Biochemist: How does a nanobody grip a surface that mixes greasy side chains with acids, amides and bases? That is the problem posed by this site on a transcriptional repressor from Erysipelotrichaceae, and any polar group we bury needs a partner to replace its water.

The target sequence is MTYKHSKQRDMIMEFMQSMPGHASAEQIYEGMNQAGLKISLATIYRNLGILSDIQQVRKIPIDGDRFVYDKTSEPHYHFFCEKCHNLYDLEAPFDPEYQNQFTHDQVVGNIHSHEVVVKGVCKDCLDK

The starting nanobody is EVQLVESGGGLVQAGGSLRLSCVASGIIIVVYTLAWYRQPPGNERDWVATISFDNIDYADSVKGRFTVSRDNAKNTLYLQMNSLEPEDTATYYCWDFFSKIWGQGTLVTVSS

Computed backbone of the complex, before any changes:
């Protein structure tokens, strides 16, 4: 699907490049408004949806109905700290073959992609 | 350049209250993870609380007495300290998880 160029979508991408990594739509909204970029939450959700559809950002499920958006579009693995709630990029190389081990499960037809989020406590939260 | 500047420390009687401020520059705190630490005289820095957007976690020793909040318009993190005890006497620091920058600290002295 082809989308018209949008100044608001460009502003969202530019703001996301200034962030330390990942953020929810609500965090992006609050951060942009704090920086004087007055964009509605509805507009942010819509444009994050478009950016995800065109693979310029990644939409990562955390738990329940919560998602964060990753400015890095290349596949990679994540670590979620249950203490500080930061999502970190892992340096472990992405393995596109990793998902093939699941082809033997009776529910599986075709596998198109995989995502790994490892959860635990980061070194900074262990190291007070 | 990231800077964190604490203020609001002072001398207070046991049972009293104090509110500390941490003013940040060079980051937008709502998309960052920040923490309060404290260093009692002659001791190591102890973790007090961490805030990541809507998620706030407290050390057991301060739960129910201390509250973290944020004012996005002022880019400021707060620590409201109630029911203060002499054991709360310390220099209080704010800290940024991403930049690893510490503030210079603000001294809180709780007298009996």

Structural biologist: The structures and binding outcomes here are all computed, not measured. Numbering runs sequentially along each chain, without an antibody scheme.

Biochemist: Take p.Val31Phe + p.Ser52Asn + p.Asn55Arg. In CDR1, binder Val31 touches target Phe15, Met19 and Gln27. In CDR2, Ser52 hydrogen-bonds to the target's Cys84 backbone and Asn55 rests on its His85.

Structural biologist: Predicted binding is improved, and this becomes the running best. Phe31 keeps valine's partners and adds target Pro20, Ala23, Ile28 and Gly31, apparently filling a largely nonpolar pocket. Asn52 bonds to the backbone of both Cys84 and His85, and Arg55 bonds to His85. Elsewhere, binder Arg70 pairs with target Glu30, while binder Asp57 loses its salt bridge to target Lys83. The changes share the credit.

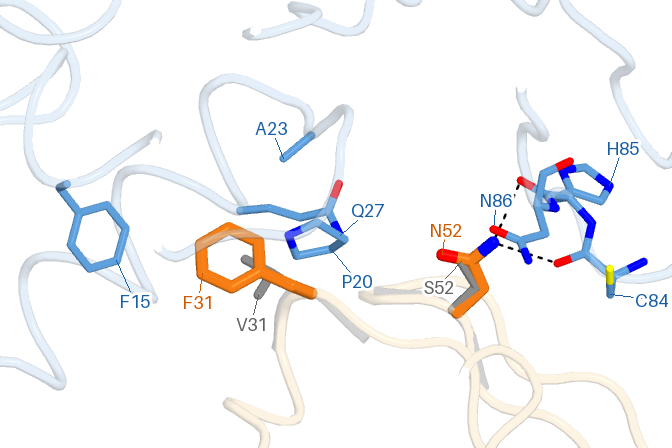
p.Val31Phe and p.Ser52Asn near target Phe15, Pro20, Cys84 and His85, with old side chains gray, new ones orange and target residues blue. Here and below, any dashes link polar atoms that lie close in one sampled model; some don't hold up in repeat predictions, and the text doesn't count them.

Biochemist: What about p.Val30Gln? Binder Val30 lies against target Glu30, and its backbone bonds to target Gln27.

Structural biologist: This is expected to be a much weaker binder, with no reliable placement on the target. Perhaps compact, branched valine holds the loop in shape better than flexible glutamine.

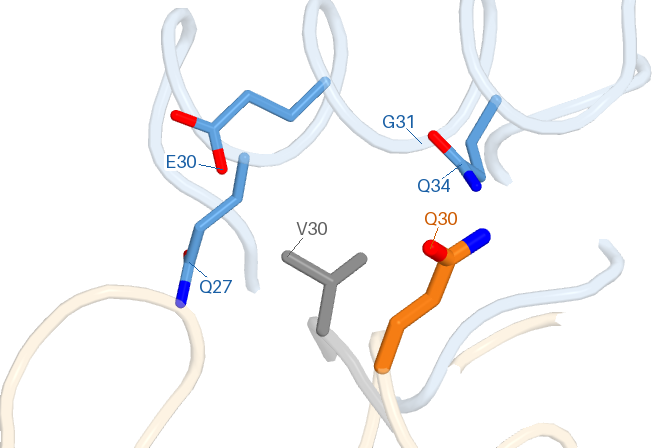
p.Val30Gln beside target Gln27 and Glu30.

Biochemist: And p.Ile28Arg + p.Phe31Leu + p.Tyr32Asp? Binder Ile28 grazes target Gln34, Phe31 fills the pocket, and Tyr32 covers target Pro20.

Structural biologist: Predicted binding is sharply reduced, and the complex is uncertain. Putting charges near nonpolar surface and shrinking the pocket residue could both contribute.

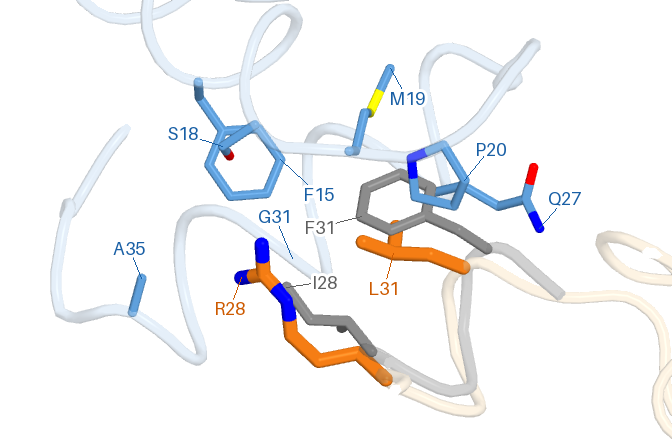
p.Phe31Leu and p.Ile28Arg near target Phe15, Met19 and Pro20.

Biochemist: How does p.Ile28Met fare, replacing that same light touch on target Gln34?

Structural biologist: It is expected to be a stronger binder and is carried forward. Met28 settles against target Gly31 and Gln34. Its longer, unbranched chain probably reaches helix surface that glycine leaves exposed.

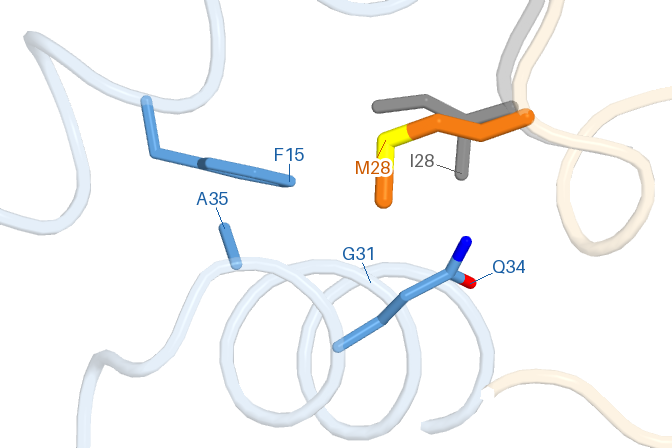
p.Ile28Met beside target Gly31 and Gln34.

Biochemist: Consider p.Phe31Val + p.Thr33Ser. Binder Phe31 occupies the pocket, while Thr33 both touches and hydrogen-bonds to target Asn86.

Structural biologist: Predicted binding is greatly reduced. Ser33 keeps the bond but not the packing, and Val31 reaches only target Phe15, Pro20 and Gln27. An underfilled pocket is a likely cause, though serine may contribute.

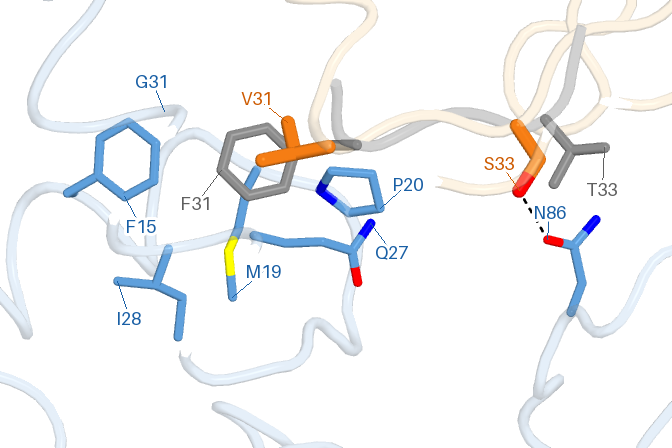
p.Phe31Val and p.Thr33Ser near target Phe15, Pro20 and Asn86.

Biochemist: What of p.Tyr32Arg + p.Thr50Asn + p.Asn52Ser? Binder Tyr32 sits on target Pro20, Thr50 brushes target Lys128, and Asn52 bonds to the target's Cys84 and His85 backbone.

Structural biologist: We expect a far weaker binder. Arg32 hardly meets Pro20, Asn50 skims target Lys83 and Cys84, and Ser52 loses the backbone bonds. The binder's Arg70 salt bridge also goes. Plausibly both the ring against proline and the amide's reach are missed.

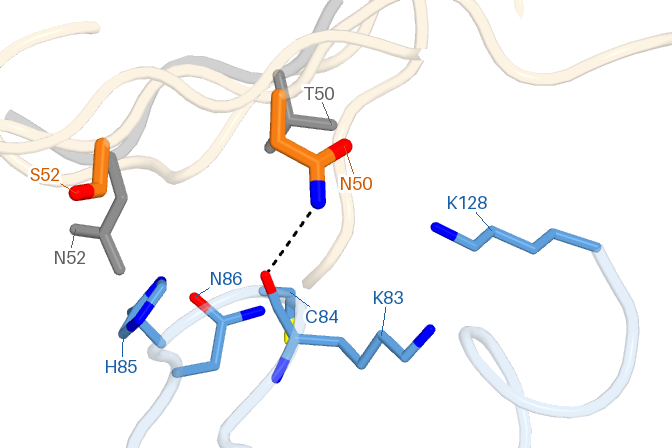
p.Asn52Ser and p.Thr50Asn near target Lys83, Cys84 and His85.

Biochemist: Then p.Asp57Ser + p.Phe97Leu? Binder Asp57 only grazes target Lys83 and His85, and Phe97 in CDR3 lies on target Cys84 and Asp124.

Structural biologist: Predicted binding is improved, so both changes join the running best. Ser57 has no lasting contact. Leu97 touches target Asn86 and Asp124, while binder Thr33 stops packing against Asn86. These contacts do not clearly explain the gain.

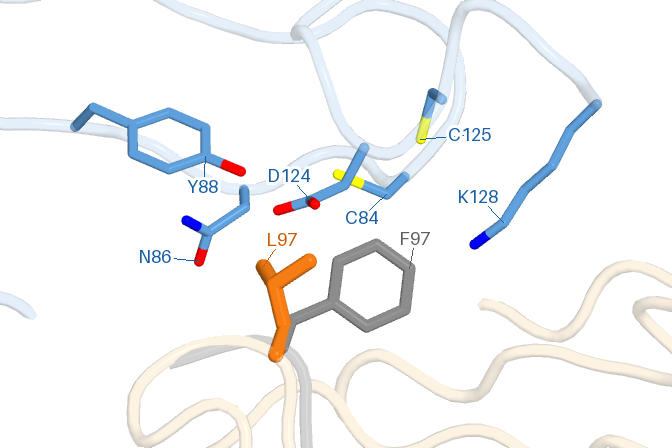
p.Phe97Leu near target Cys84, Asn86 and Asp124.

Biochemist: What does p.Phe31Ala do? The binder's ring spans the pocket from target Phe15 to Gly31.

Structural biologist: Predicted binding is heavily reduced. Ala31 touches only target Pro20, and binder Arg70 parts from target Glu30. This single change shows that the ring matters, presumably because a methyl leaves the pocket mostly empty.

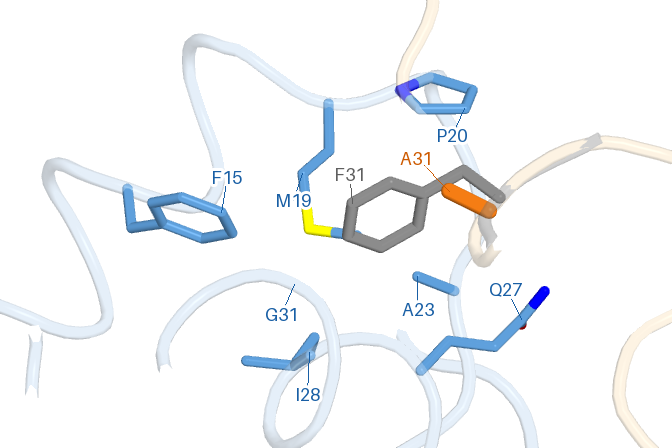
p.Phe31Ala among target Phe15, Met19, Pro20 and Gly31.

Biochemist: How about p.Phe53Ala + p.Arg55Tyr + p.Leu97Pro? Binder Phe53 lies across target Glu26, Gln27 and Glu30. Arg55 now pairs with target Asp63 and rests on His85 and the like-charged Arg66. Leu97 meets target Asn86 and Asp124.

Structural biologist: That design is expected to be a much weaker binder. Ala53 retains only Gln27, and Pro97 scarcely reaches Asp124. Tyr55 moves onto target Lys83, Cys84 and His85, bonding to the Lys83 backbone. That apparently cannot offset the lost packing and charge pairing.

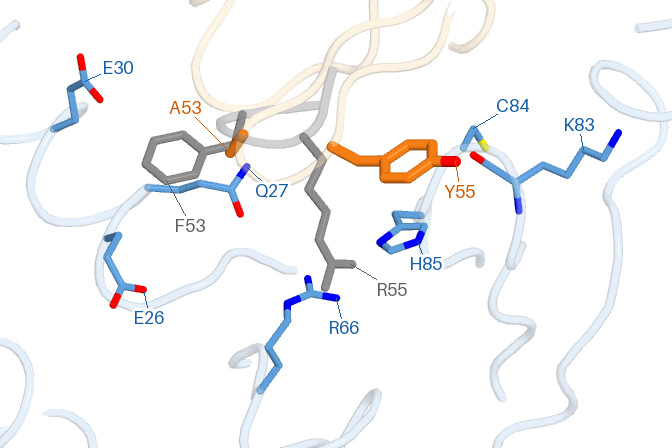
p.Arg55Tyr and p.Phe53Ala near target Glu26, Gln27, Lys83 and His85.

Biochemist: And p.Phe31Gly + p.Leu97Glu, replacing the binder's pocket ring and its leucine against target Asn86 and Asp124?

Structural biologist: Predicted binding is severely reduced, with no trustworthy arrangement of the chains. Glycine would vacate the pocket, and glutamate could repel Asp124.

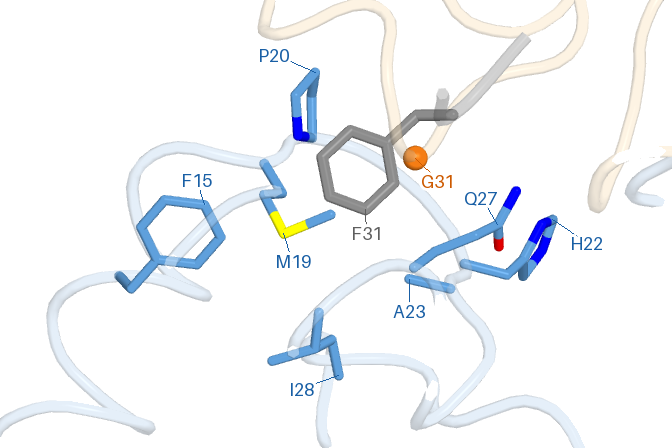
p.Phe31Gly near target Phe15, Met19 and Pro20.

Biochemist: Take p.Met28Ile + p.Asn52Ser. Binder Met28 now touches target Phe15, Gly31 and Gln34, and Asn52 holds the target's Cys84 and His85 backbone.

Structural biologist: A far weaker binder is expected. Ile28 keeps only Phe15, Ser52 bonds only to Cys84, and binder Arg55 loses target Asp63. Both replacements seem too short to reach all the former partners.

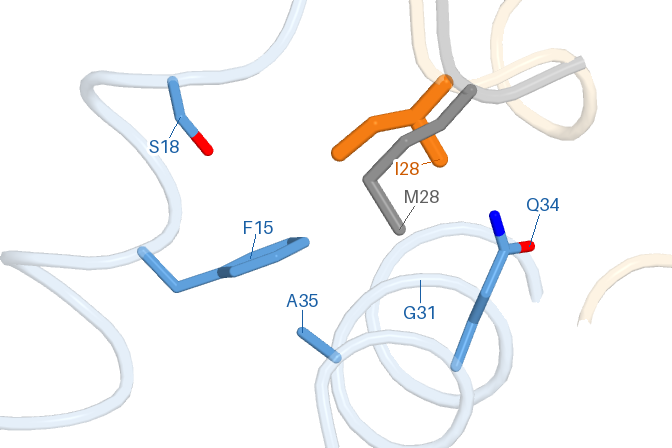
p.Met28Ile near target Phe15, Gly31 and Gln34.

Biochemist: What about p.Phe31Tyr + p.Asn52Ser + p.Ile56Thr? Binder Phe31 is in the pocket, Asn52 makes those backbone bonds, and Ile56 has no regular target partner.

Structural biologist: Predicted binding is strongly reduced, and the model cannot place the nanobody with confidence. A hydroxyl in the pocket or a shortened hydrogen-bond donor might be responsible, but this design cannot separate the changes.

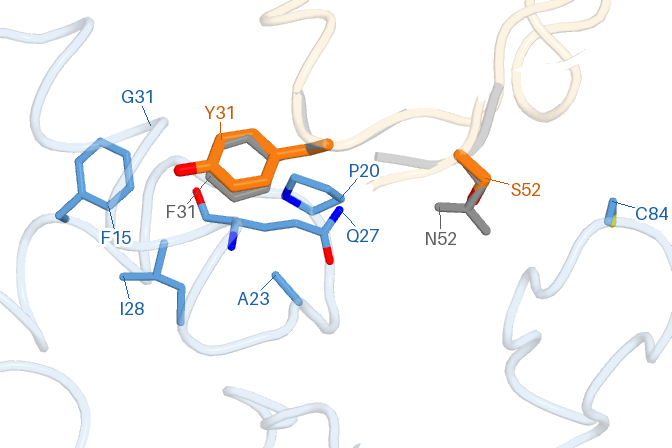
p.Phe31Tyr and p.Asn52Ser, overlaid on the earlier design's pose, near target Phe15, Ala23 and Cys84.

Biochemist: Consider p.Phe31Leu + p.Leu97Pro, again at the binder's pocket ring and its contact with target Asn86 and Asp124.

Structural biologist: This is expected to be a much weaker binder. Leu31 touches target Phe15, Met19, Pro20 and Gln27 but misses Ala23, Ile28 and Gly31. Pro97 just brushes Asn86, and binder Arg70 and Asn72 both release target Glu30. Leucine may underfill the pocket, and proline may distort CDR3.

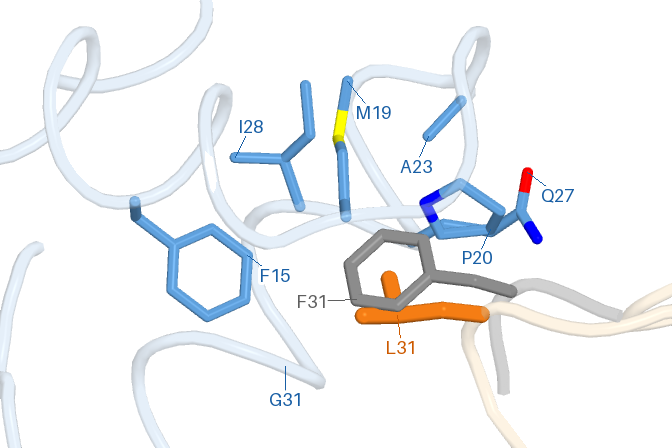
p.Phe31Leu among target Phe15, Ala23, Ile28 and Gly31.

Biochemist: How does p.Phe53Arg + p.Arg55Ile do? Binder Phe53 covers target Glu26, Gln27 and Glu30, while Arg55 pairs with target Asp63.

Structural biologist: Predicted binding is much reduced. Arg53 touches Gln27 and bonds to the target's His85 backbone, pairing with neither glutamate. Ile55 rests on target Arg66 and His85 but cannot form a salt bridge. Moving the charge seems to replace neither the ring's packing nor the Asp63 pairing.

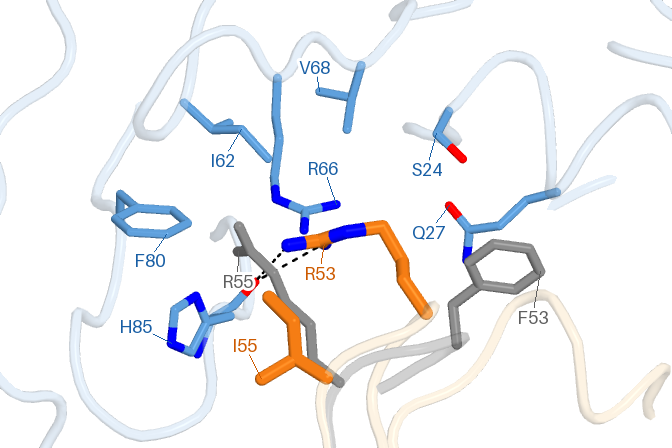
p.Phe53Arg and p.Arg55Ile near target Gln27, Arg66 and His85.

Biochemist: And p.Phe53Lys + p.Arg55Tyr, replacing that same ring by the target's glutamates and the partner of its Asp63?

Structural biologist: We expect a far weaker binder. Lys53 touches only target Gln27, Tyr55 again shifts toward target Lys83, and binder Arg70 loses target Glu30. The glutamates may serve better as a surface for a ring than as partners for a charge here, although position 55 changes too.

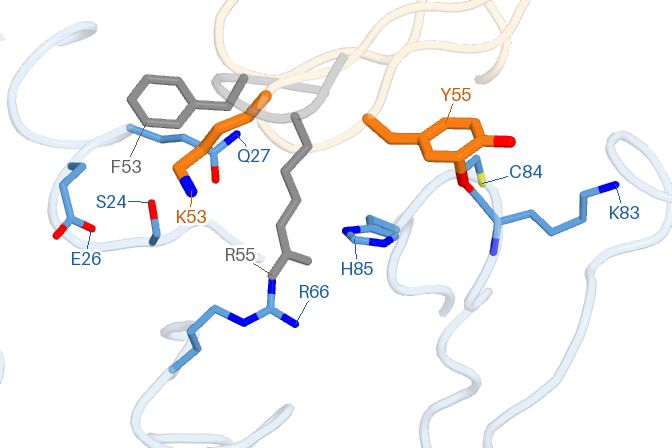
p.Arg55Tyr and p.Phe53Lys near target Glu26, Gln27, Lys83 and His85.

Biochemist: What of p.Phe31Ile + p.Asn52Gln + p.Phe53His? These binder residues hold, respectively, the pocket, the target backbone at Cys84 and His85, and the helix around target Gln27.

Structural biologist: Predicted binding is greatly reduced, and no dependable complex emerges. Each swap keeps some of the original chemistry, which suggests that shape matters too, though no one change can be blamed.

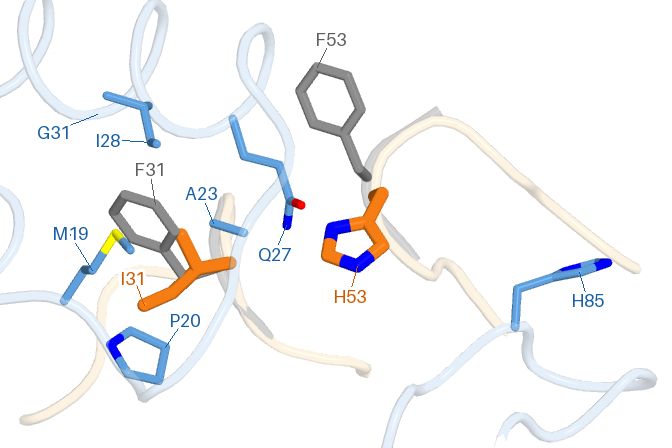
p.Phe31Ile and p.Phe53His, overlaid on the earlier design's pose, near target Pro20, Gln27 and His85.

Biochemist: Take p.Met28Ile + p.Arg55Ile. Binder Met28 lies on target Phe15, Gly31 and Gln34, and Arg55 meets target Asp63, Arg66 and His85.

Structural biologist: It is expected to be a much weaker binder. Ile28 only grazes Gln34, and Ile55 keeps just His85. Lost reach and a lost salt bridge are the likely costs.

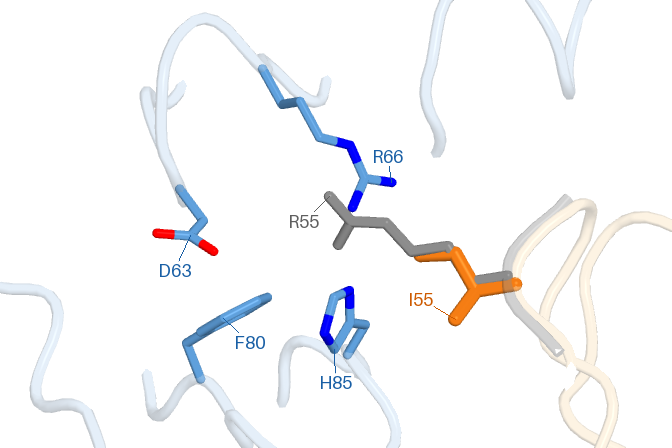
p.Arg55Ile near target Asp63, Arg66 and His85.

Biochemist: What does p.Phe31Tyr do alone? The binder's phenylalanine is surrounded by target Phe15, Met19, Pro20, Ala23, Gln27, Ile28 and Gly31.

Structural biologist: Predicted binding is sharply reduced, leaving no convincing pose. The added hydroxyl is enough, probably because the pocket lacks room or a hydrogen-bond partner for it.

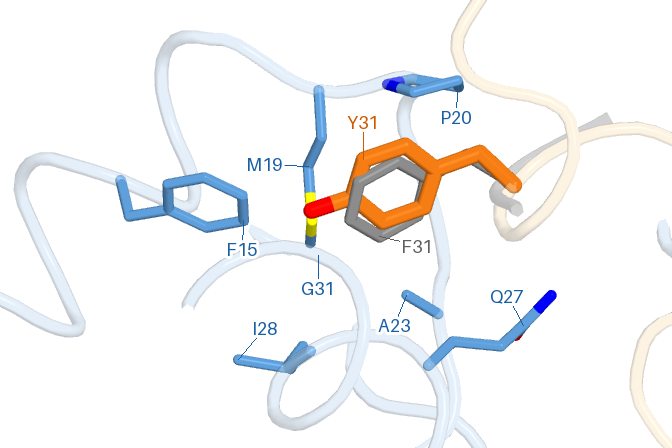
p.Phe31Tyr among target Phe15, Ala23, Ile28 and Gly31.

Biochemist: Which design is best overall?

Structural biologist: The one carrying p.Ile28Met + p.Val31Phe + p.Ser52Asn + p.Asn55Arg + p.Asp57Ser + p.Phe97Leu. It is expected to be a far stronger binder than the start, and its interface is confidently predicted.

Its sequence is EVQLVESGGGLVQAGGSLRLSCVASGIMIVFYTLAWYRQPPGNERDWVATINFDRISYADSVKGRFTVSRDNAKNTLYLQMNSLEPEDTATYYCWDLFSKIWGQGTLVTVSS

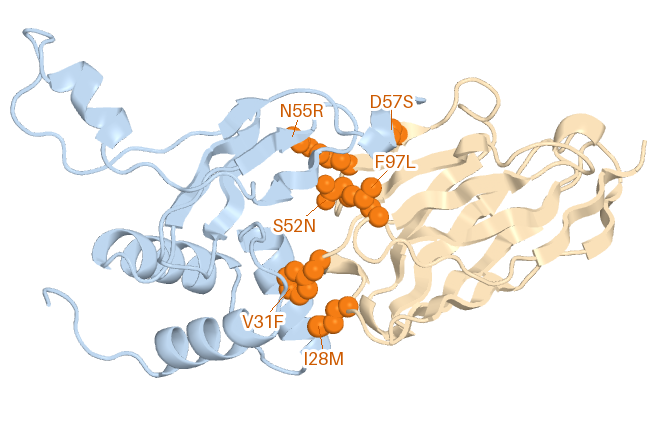
The final complex, with the target pale blue, the binder pale orange and side chains that differ from the start as orange spheres.

Biochemist: So what does this target want from a binder?

Structural biologist: Single changes give the clearest evidence. The predictions favor phenylalanine at binder position 31 for the pocket by target Phe15, methionine at 28 along the neighboring helix, and compact valine at 30.

Combined changes suggest keeping aromatic rings at binder positions 32 and 53, against target Pro20 and the Glu26 to Glu30 stretch. They also support Asn52 for the target's Cys84 and His85 backbone, Arg55 for its Asp63, and Leu97 beside its Asn86 and Asp124. Binder Asp54, Arg70 and Lys100 add modelled salt bridges to target Arg66, Glu30 and Asp124, respectively, but are never varied.

The predictions argue against shrinking binder Phe31, giving it a hydroxyl, or putting glutamine at 30. More tentatively, they disfavor trading the rings at 32 and 53 for charges, shortening Asn52, removing the charge at 55, and placing proline or an acid at 97.